# Minibinder replacements against a secreted protein/lipoprotein

The target is a secreted protein/lipoprotein.

Target sequence: MRTRHPRRWTTCLVIAAVAGAAAGCGDGSGPAAGPPARKATDPRQPSADERAAEQAALRAYAGYLDASREASRASDPRHPALARFLADPLLTRVRVTLDQARRHGAVRTGTLRSDPTVTSVSLDTAPPTVDIQDCLDATAYRLVYAKDKRVVPGSGGGRHLATATATRYPDGRWLISTGAAHEDQPC

Starting binder sequence: MSMENLSPEERREYQRRQRRETKEQKELLEAMFEAGKKDEKGGSSSSSRRKKLKAVAAYLAFV

Backbone model:
Amino acid sequence: MRTRHPRRWTTCLVIAAVAGAAAGCGDGSGPAAGPPARKATDPRQPSADERAAEQAALRAYAGYLDASREASRASDPRHPALARFLADPLLTRVRVTLDQARRHGAVRTGTLRSDPTVTSVSLDTAPPTVDIQDCLDATAYRLVYAKDKRVVPGSGGGRHLATATATRYPDGRWLISTGAAHEDQPC
Amino acid sequence: MSMENLSPEERREYQRRQRRETKEQKELLEAMFEAGKKDEKGGSSSSSRRKKLKAVAAYLAFV
């Protein structure tokens, strides 16, 4: 008398080598042999083009912070340095903030400290981009009413993570096109 | 962001998003300035106001 197959509806994770990989084999299946001999294209080492992009992006970022600080001394949304280092949507966002401060008679005083690093370089995208991270220290950077130098309530700054994207435009310039402060991430 | 690489529909959505974000930014900044005037009276919702003031701080961090 032949025995019938038991119900085999269960997806067999033990099917051959696949079953071996399904459990922890993926974890322990790291390359058994050493990595193949990798040439000068080690992904950990940036190319000359990537290093140039990083430097250009960091220069644009420094220019952006300087332009914003200079524009903020009088809350001038049309300060000529802004368009030299910023692109939309960040340029408009910065101009809107400056215009609102100007409407309320508020300006910046004090110092803004920056310690940026590059976190990503993407040269094969359209457009090319570089991502920047910064521990931006605004603890001595005050928004005040110009008439009496009283600090605008609720405008206090901290020392928090900031992120930005530099974008390469068709004319060859690197401009800061986005940025965000992460007030929930002190540094 | 360069608009010359966007389709007409993508350009319209980008412009709608930009208008929405600008309106929100103006409202948050105005709320900060108005809250400063009203601190003399007190009696406001602290949780909702605190969230708004934290959001406006993000706009001020770069400016």
């Amino acid at each position: 008398m032949r025995t019938r197959h038991p119900r085999r509806w269960t997806t067999c994770l033990v099917i051959a080598a696949v079953a071996g990989a399904a459990a922890g084999c993926g974890d322990g299946s790291g390359p058994a042999a050493g990595p193949p001999a990798r040439k000068a294209t080690d992904p950990r080492q940036p190319s000359a083009d990537e290093r140039a992009a990083e430097q250009a992006a960091l220069r644009a970022y420094a220019g952006y912070l300087d332009a914003s600080r200079e524009a903020s001394r009088a809350s001038d949304p049309r300060h000529p340095a802004l368009a030299r280092f910023l692109a939309d949507p960040l340029l408009t966002r910065v101009r809107v903030t400056l215009d609102q401060a100007r409407r309320h008679g508020a300006v910046r005083t004090g110092t803004l400290r920056s310690d940026p690093t590059v976190t990503s370089v993407s040269l094969d995208t359209a457009p090319p981009t570089v991502d920047i991270q910064d521990c931006l220290d605004a603890t001595a950077y005050r928004l005040v009413y110009a008439k009496d130098k009283r600090v605008v309530p609720g405008s206090g700054g901290g020392r928090h993570l900031a992120t930005a994207t530099a974008t390469r435009y068709p004319d060859g310039r690197w401009l800061i096109s986005t940025g965000a402060a992460h007030e929930d991430q002190p540094c | 962001m360069s608009m010359e690489n966007l389709s007409p529909e993508e350009r319209r959505e980008y412009q709608r998003r930009q208008r929405r974000e600008t309106k929100e930014q103006k409202e948050l900044l105005e709320a900060m300035f108005e809250a400063g005037k009203k601190d003399e009276k007190g009696g406001s919702s602290s949780s909702s106001r605190r969230k708004k003031l934290k959001a406006v701080a993000a706009y001020l961090a770069f400016v």

All structures and the effects of all replacements are computed predictions, not measurements.

## Round 1: F to V at position 33

In the starting baseline, binder F33 on helix 1 rests against target A101, H104, A106, Y145 and V152. Valine is predicted to strongly disfavor complex formation and is dropped. It gains a backbone hydrogen bond to target Y145 but loses A101, suggesting that it is too small to fill the site.

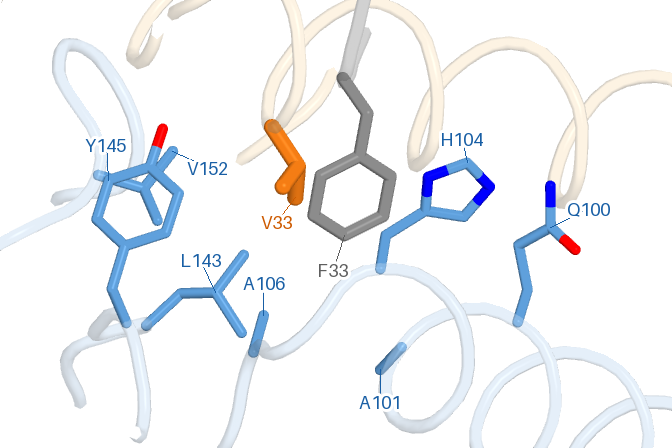
F to V at position 33, with the old side chain gray, the new one orange and target residues, including A101, H104 and Y145, blue. Throughout, dashed lines are the polar contacts of just the one model drawn; a bond that most other predictions lack is treated as absent in the text.

## Round 2: L to V at position 60

Binder L60 on helix 2 touches target S155 and makes a backbone hydrogen bond to R108. The predicted outcome for target engagement is no change, so leucine stays. Valine preserves both interactions, so a smaller aliphatic side chain apparently suffices.

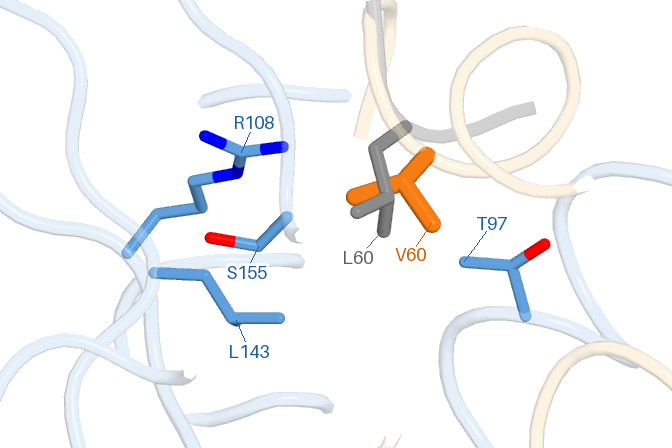
L to V at position 60, with target T97, R108, L143 and S155.

## Round 3: F to S at position 33

Serine replaces the binder ring that spans target A101, H104, A106, Y145 and V152. Predicted binding deteriorates sharply, and the baseline stands. The variant cannot be placed reliably, but a small polar residue probably leaves this largely nonpolar site uncovered.

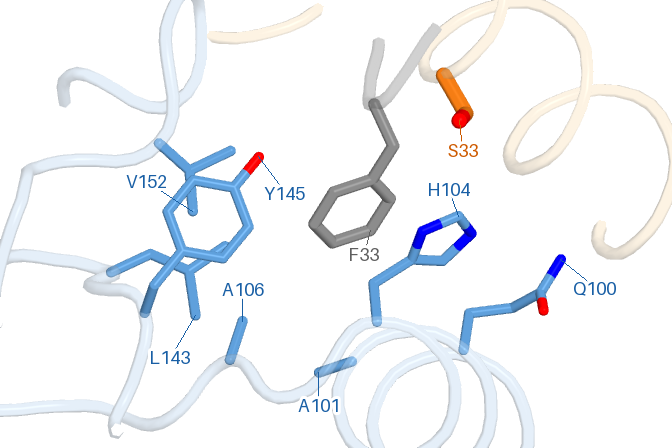
F to S at position 33, overlaid on the earlier pose, with target A101, H104 and V152.

## Round 4: E to R at position 34

Binder E34 on helix 1 only grazes target H104. The arginine variant is predicted to bind on par with the baseline and is not kept. Arginine finds no lasting partner, which may explain why the charge reversal matters little.

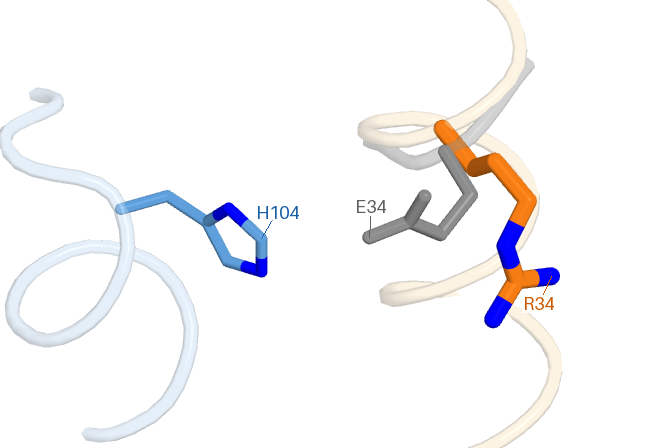
E to R at position 34, with target H104.

## Round 5: F to M at position 33

Methionine takes the place of binder F33 among target A101, H104, A106, Y145 and V152. The computed result for binding is a large loss, so the baseline holds. The pose is uncertain, but the result suggests that a flexible hydrophobic chain cannot substitute for a flat aromatic ring.

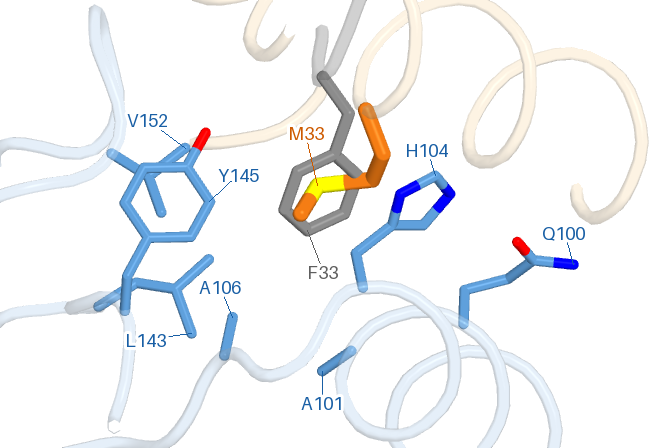
F to M at position 33, with target A101, H104, Y145 and V152.

## Round 6: Q to G at position 18

Binder Q18 on helix 1 brushes target P89. With glycine, predicted affinity is neither raised nor lowered, and glutamine stays. Glycine makes no stable contact, implying that the original side chain contributes little.

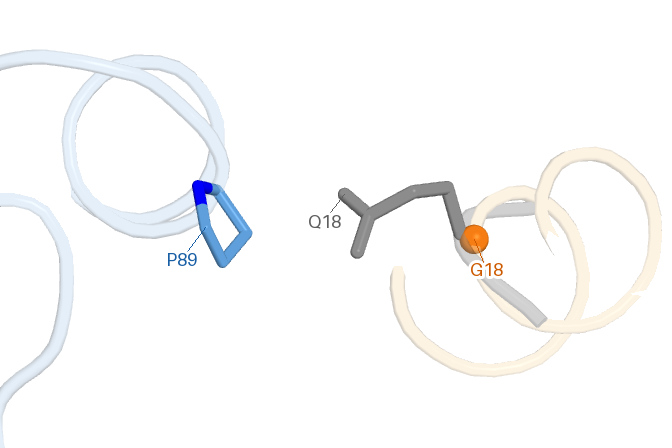
Q to G at position 18, with target P89.

## Round 7: D to M at position 39

Binder D39 lies in a loop without persistent target contact. Methionine seems to leave modelled complex formation unaffected and is not adopted. Both it and binder E40 now touch target P153, but this packing is probably too peripheral to matter.

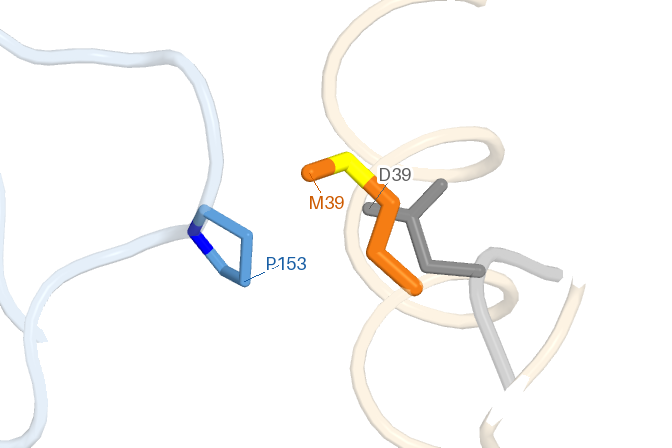
D to M at position 39, with target P153.

## Round 8: V to S at position 56

Binder V56 on helix 2 has no regular partner on the target. Serine brings no change in predicted engagement, and valine stays. Serine also lacks a partner, so the interface appears indifferent to this shift in polarity.

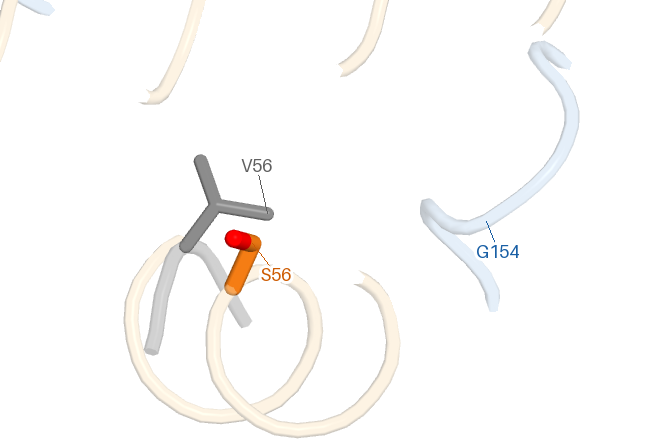
V to S at position 56, with target G154.

## Round 9: F to Y at position 33

Tyrosine adds a hydroxyl to the binder ring that meets target A101, H104, A106, Y145 and V152. Predicted binding improves, and this variant becomes the baseline. Binder Y33 gives up target Y145, keeps the other partners and adds Q100 and L143. It likely succeeds by retaining the aromatic face that valine, serine and methionine lack while reaching further. No hydrogen bond from the hydroxyl to the target is evident.

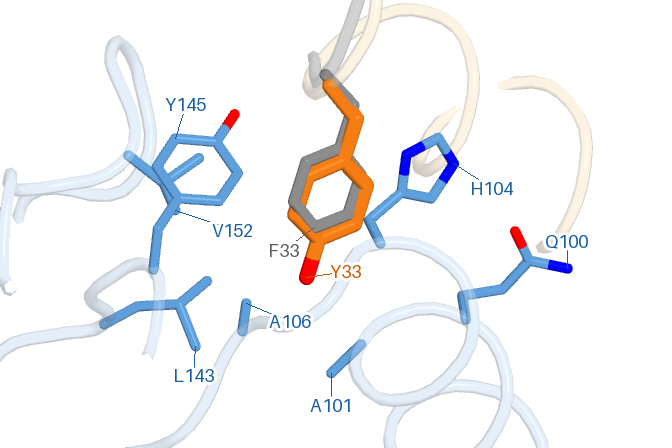
F to Y at position 33, with target Q100, H104, L143 and Y145.

## Round 10: L to F at position 60

Binder L60 lies against target S155, its backbone hydrogen-bonded to R108. The phenylalanine variant is predicted to bind more loosely than the baseline and is discarded. It loses both interactions and only skims target T97. Since valine is tolerated, the ring is probably too bulky here.

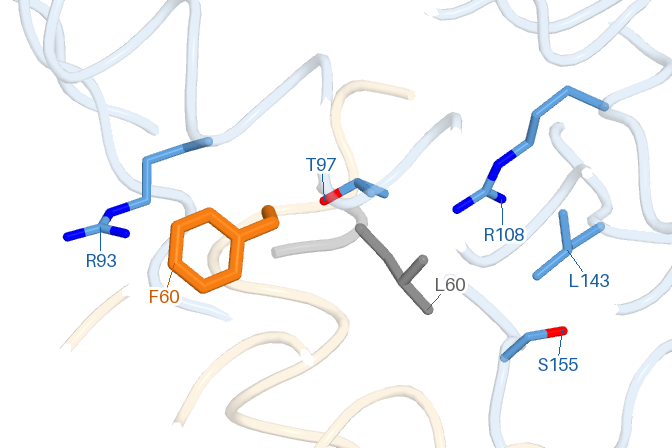
L to F at position 60, with target T97, R108 and S155.

## Round 11: F to L at position 62

Binder F62 on helix 2 contacts target Y61, Y64, L65, L136, A162 and A180. The computed result for binding is a gain, so leucine joins Y33 in the baseline. Leucine sits against target L90, R93 and A180 and makes a backbone hydrogen bond to Y64. Binder E21 gains packing with target R93, and binder T22 and Q25 gain hydrogen bonds to it. The smaller side chain may let both helices settle around that arginine.

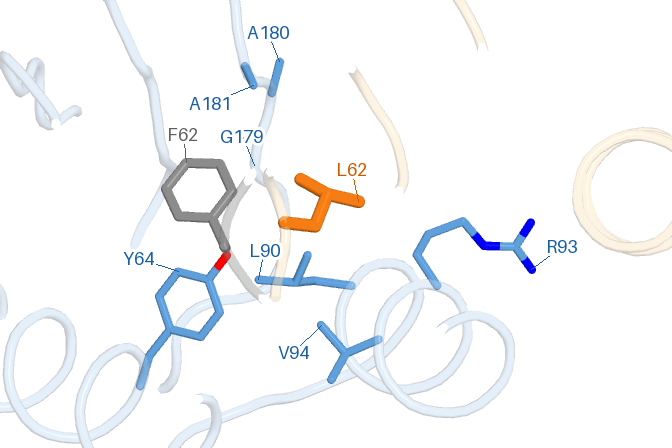
F to L at position 62, with target Y64, L90, R93 and A180.

## Round 12: A to F at position 58

Binder A58 on helix 2 makes marginal contact with target A181. Phenylalanine is predicted to strongly disfavor complex formation, so alanine stays. The ring reaches target R93 and A180, while binder E21, T22 and Q25 lose their newly gained interactions with that arginine. The added bulk plausibly disrupts the arginine's fit against helix 1.

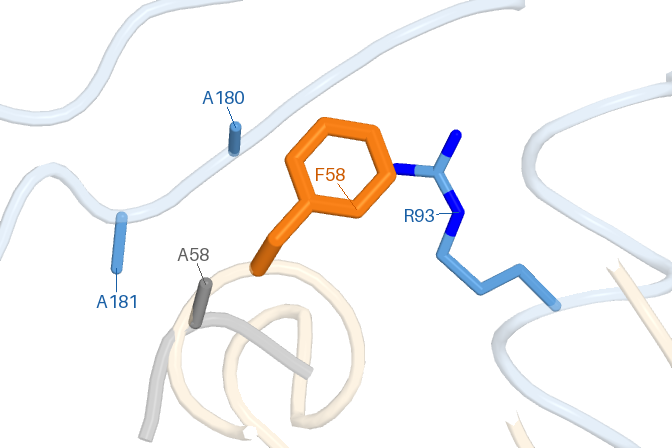
A to F at position 58, with target R93, A180 and A181.

## Round 13: Q to M at position 25

Binder Q25 on helix 1 contacts target R93 and V96 and forms hydrogen bonds with T97 and R93, including the arginine's backbone. The predicted outcome for engagement is a loss, and glutamine is retained. Methionine keeps the packing but none of these hydrogen bonds, suggesting that the polar amide is what matters.

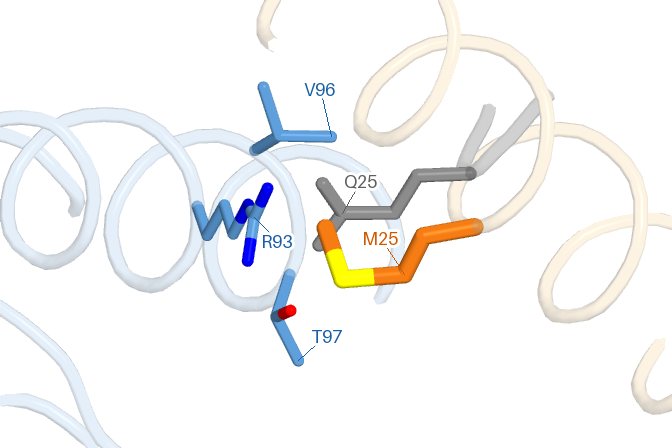
Q to M at position 25, with target R93, V96 and T97.

## Round 14: Q to L at position 18

In the current baseline, binder Q18 lightly touches target P89 and R93. With leucine, binding is expected to persist unchanged, and the baseline stands. Leucine leans on target P89 and T92 yet fares like glycine, so packing here seems to count for little.

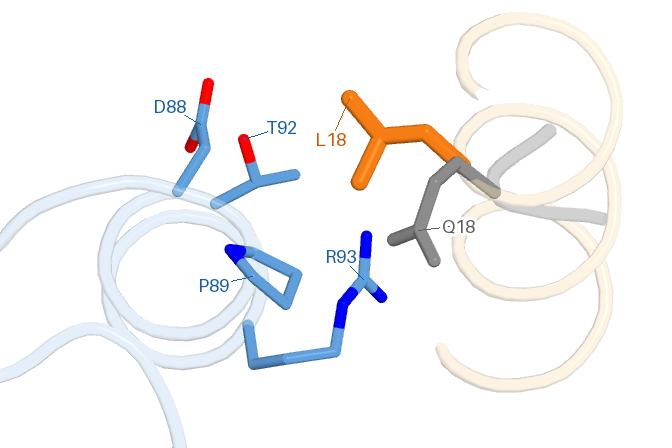
Q to L at position 18, with target P89, T92 and R93.

## Round 15: D to E at position 39

Glutamate lengthens binder D39, a loop residue with no consistent target partner. The variant is predicted to bind about as tightly as the baseline and is not kept. Glutamate likewise makes no sustained contact, which fits a position outside the core interface.

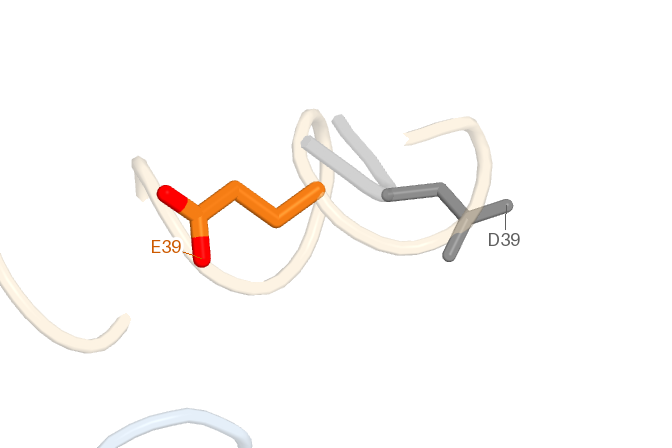
D to E at position 39, with no target residue close enough to show.

## Final design and target preferences

The best design is the round 11 baseline, carrying F to Y at position 33 and F to L at position 62. It is predicted to bind better than the start, and its interface is modelled with confidence.

Final binder sequence: MSMENLSPEERREYQRRQRRETKEQKELLEAMYEAGKKDEKGGSSSSSRRKKLKAVAAYLALV

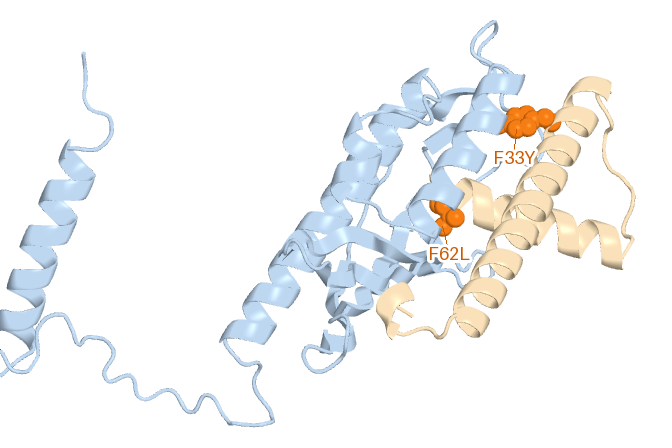
The final complex, with the target pale blue, the binder pale orange and the replaced side chains at positions 33 and 62 as orange spheres.

On binder helix 1, the predictions favor an aromatic residue at position 33, preferably tyrosine, against target A101, H104, A106, L143 and V152. They also favor a hydrogen-bonding glutamine at position 25, facing target R93 and T97. On helix 2, they favor leucine at 62, leucine or valine at 60, and a small residue such as alanine at 58. Binder L29 and V63 also pack around target T97, although neither is varied. The replacements tried at binder positions 18, 34, 39 and 56 make little difference.

The predictions argue against nonaromatic residues at binder position 33, loss of the amide at 25, and phenylalanine at 58, 60 or 62.